Designing a minibinder against a DivIVA domain-containing protein

The target is a DivIVA domain-containing protein from Actinomycetes.

Target sequence: MRAAVFADARGGYRPEAVDGLLDAAEDALAAAEREQCLRDRGPEAWQEHVDALTRLLRNRLDRPRTQRFRRPSRPRAQGYSAAHVDVLCERLGARLEGAADLAPAELRRAVFPPAQGERSYEEQQVDAFLDRAVQLLLASR

Starting binder: SITKDNLRRWIRRLREIAERLKADPGVFPDKEATKKLIEVIEEYIEKAREYIASEPSEEIRKLLEEVLELLAEVRELLVKVFL

A model of the two together, with the target as the first chain:
């Protein structure tokens, strides 16, 4: 008999197969971390962790459009389109308030057109934020 | 085909996985699932080496080398779980 989750990822070099492996590893880590926290520290500690992640995300999400993230550090550096990032951030805000659905996969697979200057956000800061947002969605399941 | 965006995304995600494993080395309690994850990672290490051997552009090669280093690090962290 074969264990299903990680064996299925073995079949390909397609980007989708590698993405699936990383999704499975991250999902397994989130579940294991929750179970370990519940066992070692109890449900109140886990809720504090979820609440801290929620506050972190809300502090960023509550900023006005075009002001959620910094510009790339160099004047000609490519960043993500601020307009497109802001639309996703607004969907995430609605999800956190229970007004919309948003799956981890939508954050994991988000693609943004390139932009420069005032119309852009620094890629690394946006990417780190989206990683935290995935962690919150997984922790709240 | 593998793109620069694919490689950058995988590097970011692998770094985060490695950091979480360093913070909690025993997080995966199921040794059979851990062993299977190690086997899949070893397969991808070999494929990263194959891509590097195909002489890609310098930018792609540097990204692949970083992916390879991170895959090796995650593998080593998972192997320590069996100790």
């Amino acid at each position: 008999m074969r264990a299903a989750v990680f064996a299925d990822a073995r079949g390909g070099y397609r980007p989708e197969a590698v993405d699936g492996l990383l999704d499975a590893a991250e999902d397994a880590l989130a579940a294991a971390e929750r179970e370990q926290c519940l066992r070692d520290r109890g449900p109140e500690a886990w809720q504090e962790h979820v609440d801290a992640l929620t506050r972190l995300l809300r502090n960023r999400l509550d900023r006005p459009r075009t002001q959620r993230f910094r510009r790339p550090s160099r004047p000609r550096a490519q960043g993500y389109s601020a307009a497109h990032v802001d639309v996703l951030c607004e969907r995430l805000g609605a999800r956190l308030e229970g007004a919309a659905d948003l799956a981890p996969a939508e954050l994991r697979r988000a693609v943004f057109p390139p932009a420069q200057g005032e119309r852009s956000y620094e890629e690394q800061q946006v990417d780190a934020f989206l990683d935290r947002a995935v962690q919150l969605l997984l922790a709240s399941r | 085909s593998i793109t620069k965006d694919n490689l950058r995304r995988w590097i970011r995600r692998l770094r985060e996985i490695a950091e979480r494993l360093k913070a909690d080395p025993g997080v995966f309690p199921d040794k059979e699932a851990t062993k299977k994850l190690i086997e899949v990672i070893e397969e991808y290490i070999e494929k990263a080496r194959e891509y590097i051997a195909s002489e890609p552009s310098e930018e792609i090669r540097k990204l692949l080398e970083e992916v390879l280093e991170l895959l090796a690090e995650v593998r080593e962290l998972l192997v320590k779980v069996f100790l």

All structures and outcomes here are computed rather than measured, so every statement about binding is a prediction from a modelled interface.

Round 1. We make three mutations in the binder, Asn6Phe, Trp10Phe and Val40Ile. The predicted effect is strongly negative, and the model finds no reliable placement. In the parent, our starting design, Trp10 lies against target Pro15, Val18 and Leu22 and hydrogen-bonds to Asp19. Phenylalanine is smaller and cannot donate that bond, a plausible cost, though the other mutations may contribute.

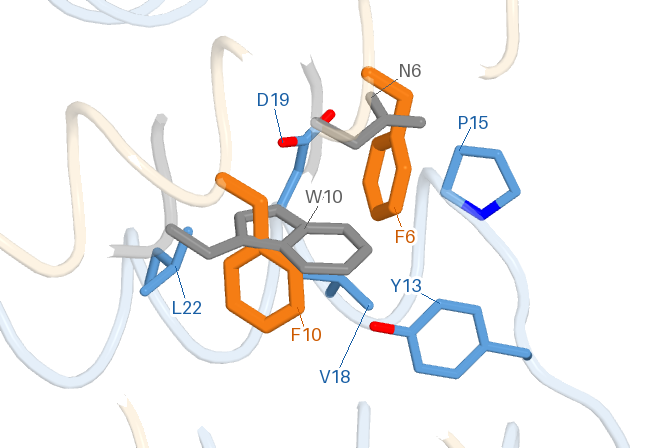
Trp10Phe and Asn6Phe near target Pro15, Val18, Asp19 and Leu22, with old side chains gray, new ones orange and target residues blue. These views use one predicted model apiece and draw its polar contacts as dashes; only those that persist from model to model count as bonds in the text.

Round 2. Asn6Gln alone is predicted to bind more weakly. This first-helix position trades its contact with target Pro15 for a hydrogen bond to Asp19. Meanwhile, binder Arg9 loses its salt bridge to that same aspartate, so the new bond may come at the expense of a more useful one.

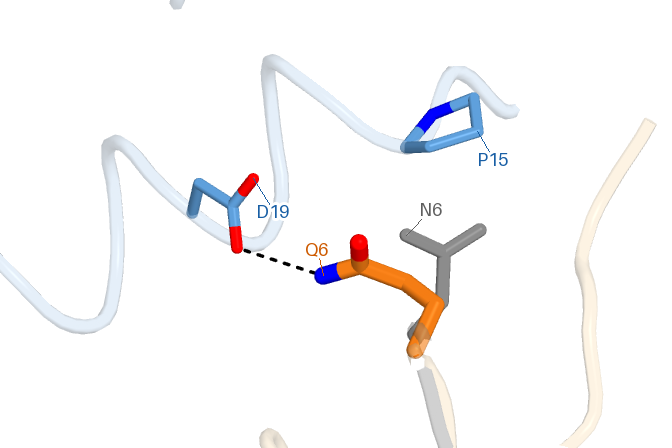
Asn6Gln with target Pro15 and Asp19.

Round 3. Together, Ile11Thr, Phe28Met and Glu43Lys are predicted to be neutral, and the parent stays. In the loop after the first helix, methionine covers target Ala28 and Leu29 as phenylalanine does, suggesting that an aromatic ring is optional. The other two positions have little or no contact with the target.

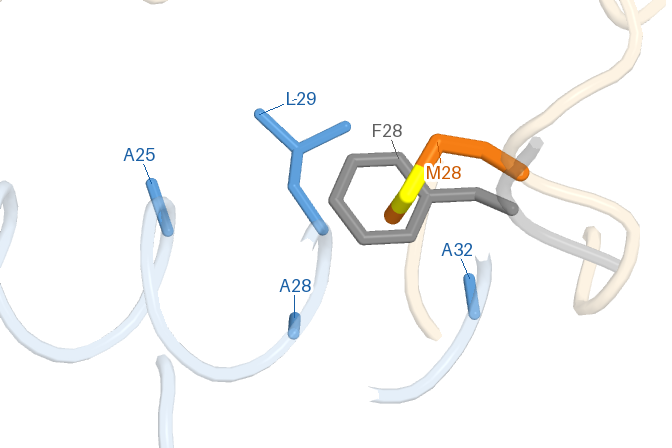
Phe28Met with target Ala25, Ala28, Leu29 and Ala32.

Round 4. With Arg13Tyr, Glu16Asp and Phe28Leu, the modelled interface deteriorates sharply, leaving no dependable structure. The parent's Arg13 reaches from the first helix to form salt bridges with target Asp19, Asp23 and Glu26, which tyrosine cannot replace. Shortening binder Glu16 could also strain its pairing with target Arg132.

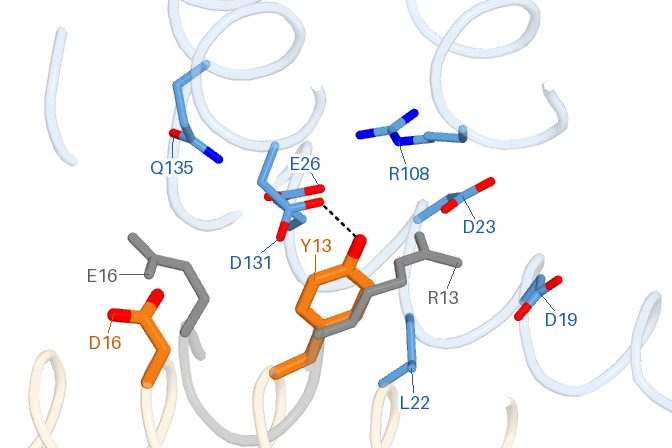
Arg13Tyr and Glu16Asp near target Asp19, Asp23, Glu26, Asp131 and Gln135.

Round 5. Ile17Met, Lys36Arg and Tyr44Arg give a variant predicted to bind far more weakly. On the second helix, Tyr44 hydrogen-bonds to the backbone of target Ala9 and Gly12 and rests against Val18 and Leu21; arginine keeps only Leu21. Binder position 36 loses target Ala3, while Met17 adds target Ala25. We cannot separate these effects.

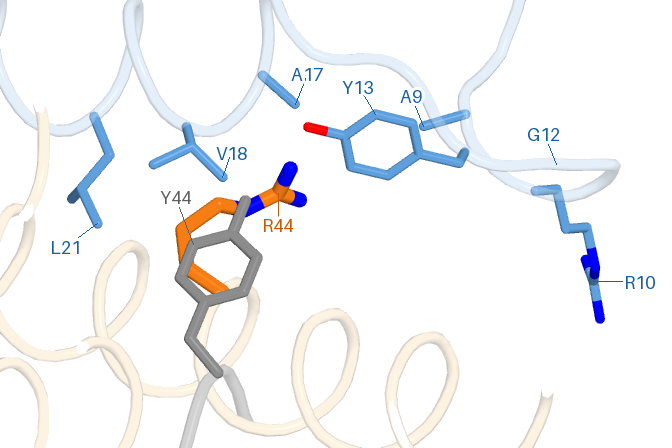
Tyr44Arg with target Ala9, Gly12, Val18 and Leu21.

Round 6. Lys47Arg scores level with the parent in the model and is not kept. Both side chains lie against target Tyr13, presumably because either long chain can cover the ring.

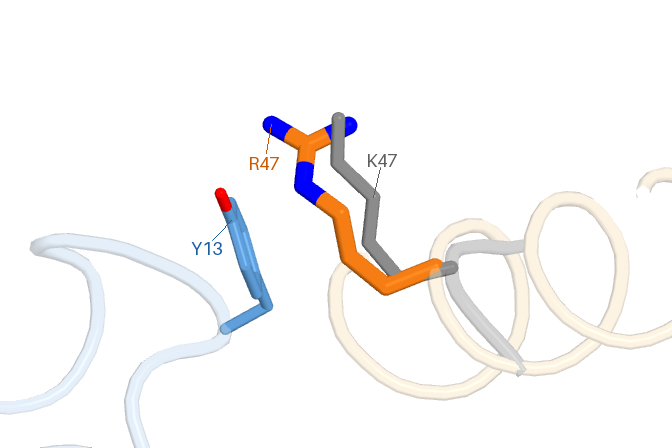
Lys47Arg with target Tyr13.

Round 7. Arg13Lys is predicted to be strongly deleterious. Lysine still touches target Leu22 and pairs with Asp23 and Glu26, but misses Asp19, and several other binder contacts slip. Positive charge alone seems insufficient: arginine's longer reach and broad guanidinium group probably suit this acidic cluster better.

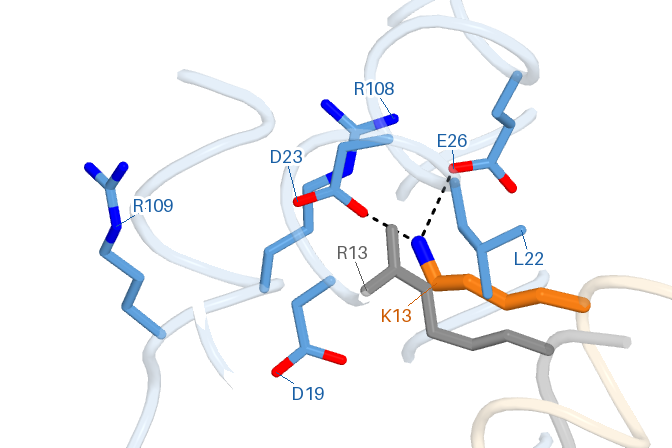
Arg13Lys with target Asp19, Leu22, Asp23 and Glu26.

Round 8. For Arg9Met, the predicted effect is negative. The salt bridge from this first-helix position to target Asp19 disappears, and methionine only grazes that residue and Arg108. Binder Arg13 lets go of Asp19 too, so removing the charge may unsettle the neighboring network.

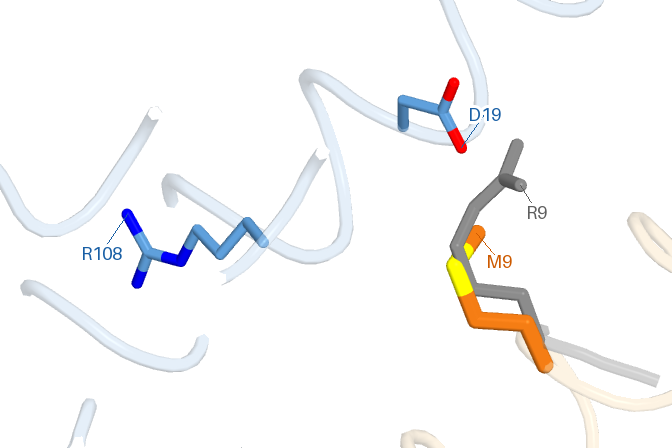
Arg9Met with target Asp19 and Arg108.

Round 9. Asp24Glu, Tyr44Glu and Tyr51Met are together predicted to bind more tightly, and this variant becomes the parent. Glu44 gives up tyrosine's backbone hydrogen bonds and lies against target Tyr13 and Val18. In the loop, Glu24 loses the hydrogen bond to target Gln36 and approaches the like-charged Glu33, while Met51 has no lasting contact. Binder Val27 and Ile41 gain packing, but Arg13 loses target Asp19. The contacts do not readily explain the gain.

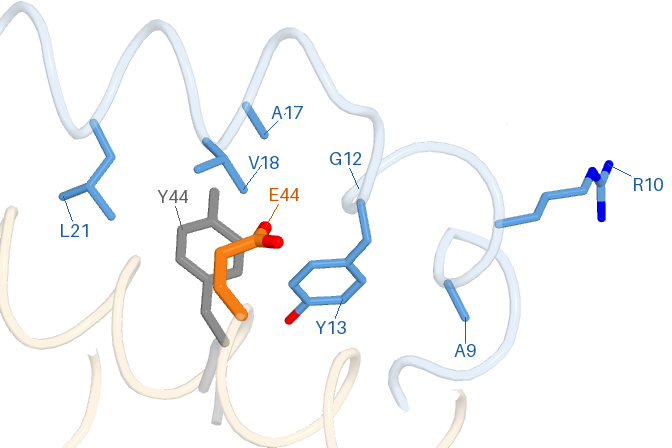
Tyr44Glu with target Ala9, Gly12, Tyr13, Val18 and Leu21.

Round 10. Glu16Lys, Phe28Leu and Leu37Pro put the modelled complex far below the parent. Reversing the charge at binder position 16 removes a salt bridge to target Arg132 and a hydrogen bond to Gln135. Leu28 exchanges packing on target Ala28 and Leu29 for a backbone hydrogen bond to Gln36. Proline may also distort the binder's second helix.

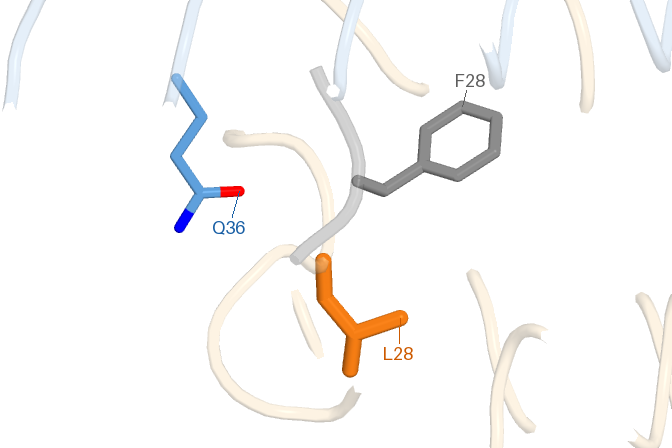
Phe28Leu with target Gln36, the old binder laid onto the new pose.

Round 11. The predicted effect of Ile17Val, Phe28Trp and Leu71Val is strongly negative. Binder Val17 keeps target Leu29 but no longer reaches Glu26. Tryptophan leaves target Ala28 and Leu29 and just brushes Ala32, perhaps too bulky to settle there. On the third helix, position 71 loses its faint contact with target Leu21.

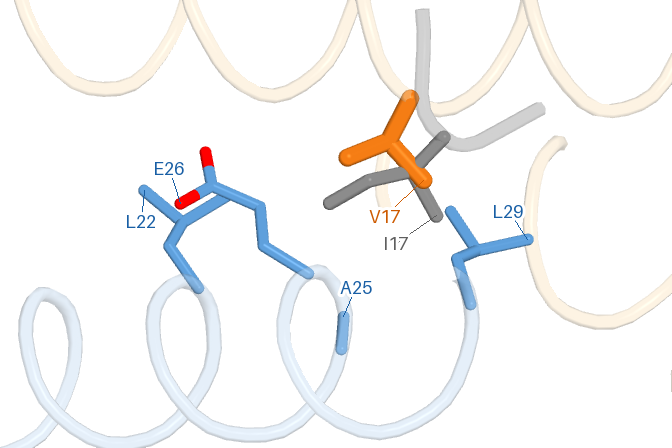
Ile17Val with target Leu22, Ala25, Glu26 and Leu29.

Round 12. Arg13Ala, Leu14Ile and Val27Arg are predicted to be highly deleterious, and no trustworthy complex emerges. Alanine cannot supply the parent's salt bridges to target Asp23 and Glu26, a likely cost given round 7. The other mutations alter the side chains resting on target Leu22 and Ala32.

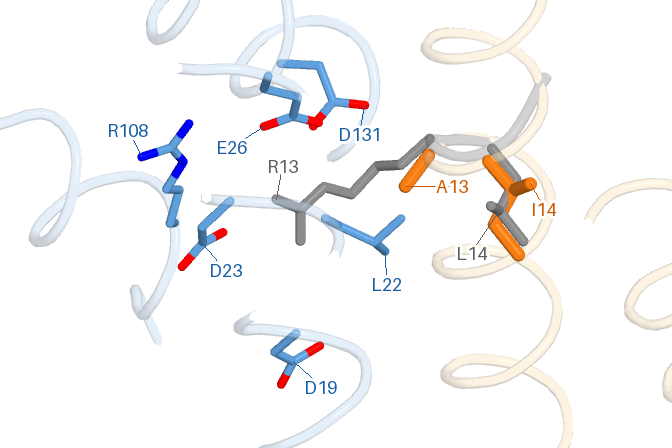
Arg13Ala and Leu14Ile near target Leu22, Asp23 and Glu26, the variant laid onto the parent's pose.

Round 13. With Leu21Phe in the binder, the modelled interface deteriorates. Both side chains touch target Leu29, and binder Ile17 even gains target Ala25, so the contacts offer no clear explanation. The ring may fit less comfortably at this end of the first helix.

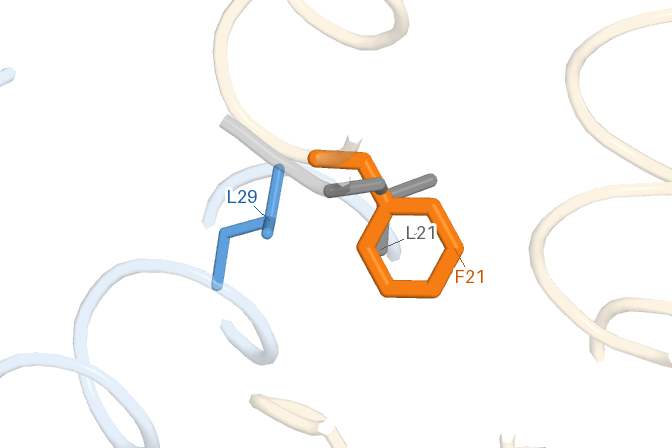
Binder Leu21Phe with target Leu29.

Round 14. Leu14Gln, Phe28Asn and Glu46Asp are predicted to weaken binding greatly, and the binder's position becomes uncertain. In the parent, Leu14 covers target Leu22, and Phe28 covers target Ala28 and Leu29. Polar amides are probably poor partners for these hydrophobic surfaces. Binder Glu46 has no consistent contact to lose.

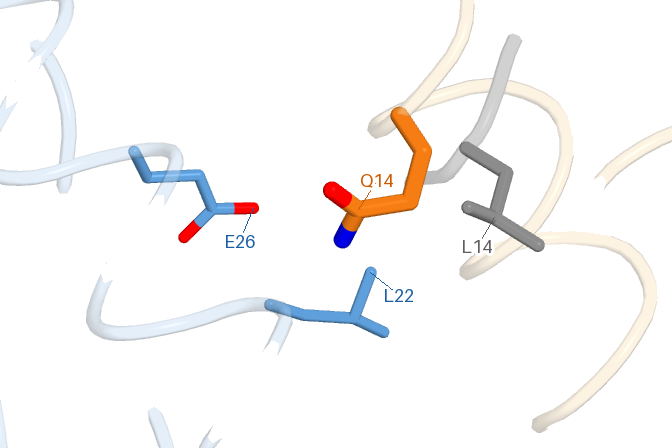
Leu14Gln near target Leu22 and Glu26, the variant laid onto the parent's pose.

Round 15. Arg13Leu, Glu44Lys and Leu71Ile score far below the parent in the model, without a convincing binding arrangement. Leucine might preserve packing against target Leu22, but cannot pair with Asp23 or Glu26. As in round 5, a positive residue at binder position 44 accompanies a large decline, though neither round isolates it.

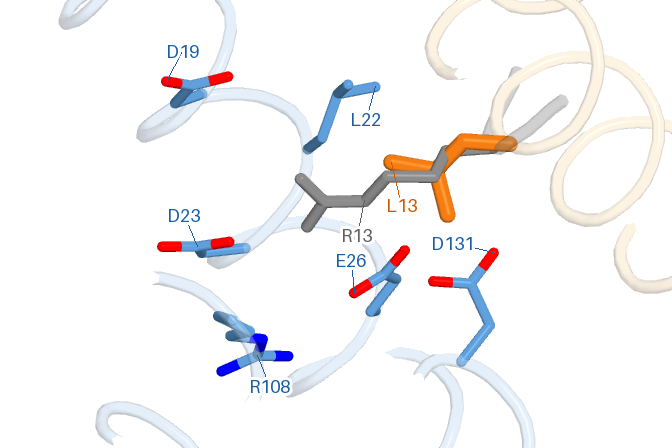
Arg13Leu near target Leu22, Asp23 and Glu26, the variant laid onto the parent's pose.

Round 16. With Glu16Phe, Ile41Pro and Lys47Leu, the binder is predicted to bind much more weakly. Phe16 lies against target Asp131 and Gln135 but forfeits the salt bridge to Arg132. Pro41 loses target Leu21 and may disrupt the second helix. Leu47 keeps target Tyr13, making it the least obvious cause.

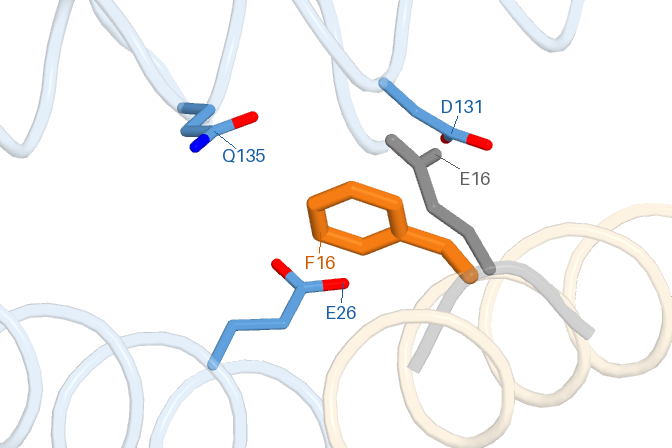
Glu16Phe with target Glu26, Asp131 and Gln135, the old binder laid onto the new pose.

Round 17. Val27Ile is predicted to be beneficial and gives us a new parent. This loop residue keeps target Ala32 and Gln36 and now also reaches Glu33, so the extra carbon probably fills out the packing against the target helix. The close approach of like charges between binder Glu24 and target Glu33 also disappears, which may help.

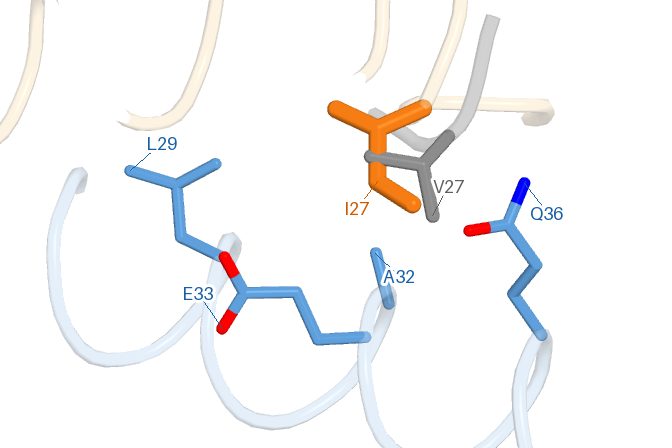
Val27Ile with target Leu29, Ala32, Glu33 and Gln36.

Round 18. With Arg9Lys, Glu24Asn and Met51Tyr, the modelled interface improves, and all three are carried forward. By now Arg9 only skims target Arg108 and Asp127, whereas lysine settles against Asp127. Asn24 restores the hydrogen bond to target Gln36 without a negative charge near Glu33. Tyr51, the original residue, lies against target Tyr13 where methionine has no stable contact. Any of these could contribute.

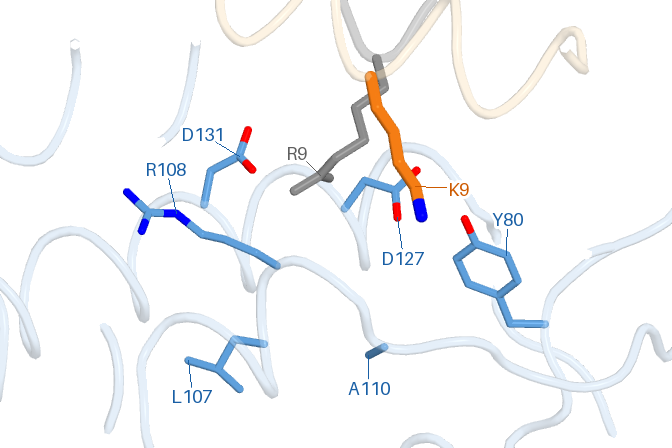
Arg9Lys with target Tyr80, Arg108, Asp127 and Asp131.

Round 19. Leu37Met, Ile41Phe and Tyr51Leu are predicted to be neutral, so the parent stays. These second-helix positions keep their respective target partners, Ala25, Leu21 and Tyr13. This face seems to accept different hydrophobic shapes, although opposing effects could cancel.

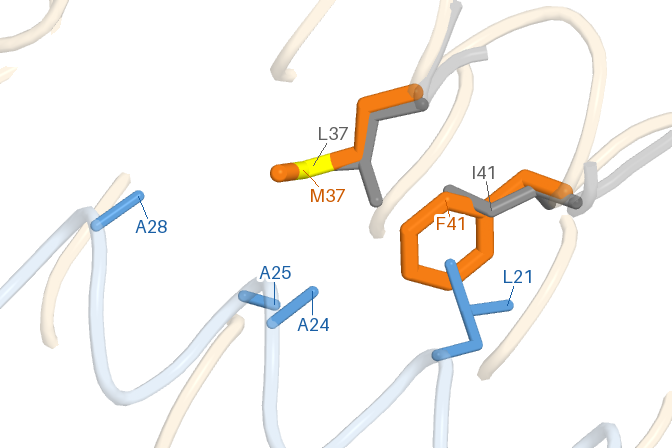
Leu37Met and Ile41Phe with target Leu21, Ala24, Ala25 and Ala28.

The best design is the one from round 18. It differs from the start by Arg9Lys, Asp24Asn, Val27Ile and Tyr44Glu, and is predicted to bind far more tightly, with a confidently modelled interface.

Final binder: SITKDNLRKWIRRLREIAERLKANPGIFPDKEATKKLIEVIEEEIEKAREYIASEPSEEIRKLLEEVLELLAEVRELLVKVFL

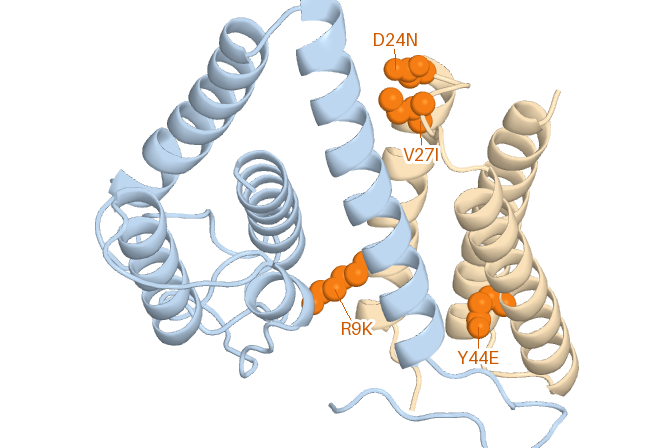
The final complex, with the target pale blue, the binder pale orange and side chains that differ from the start as orange spheres.

So what does this target want? The predictions favor a first helix that combines charge pairing with hydrophobic packing. The clearest preference is for binder Arg13, facing target Asp23 and Glu26: every variant replacing it fares far worse, even with lysine as the only change. Binder Glu16 pairs with target Arg132, and the untested Arg12 and Arg20 pair with target Asp127 and Asp131, and with Glu33, respectively. Alongside them, binder Trp10, Leu14 and Ile17 cover the target surface from Pro15 to Leu29, though these three change only in combinations.

In the loop, the predictions favor isoleucine over valine at binder position 27, phenylalanine or methionine at 28, and possibly a neutral hydrogen-bonding residue at 24. The second helix appears more forgiving, accepting several hydrophobic side chains against target Tyr13, Leu21 and Ala25, as well as glutamate at binder position 44.

The single mutations argue against glutamine at binder position 6, methionine in place of a positive residue at 9, and phenylalanine at 21. With less certainty, the combined mutations argue against prolines in the second helix, positive charge at 44, replacing Glu16, and leucine, tryptophan or polar residues at the hydrophobic contact made by Phe28.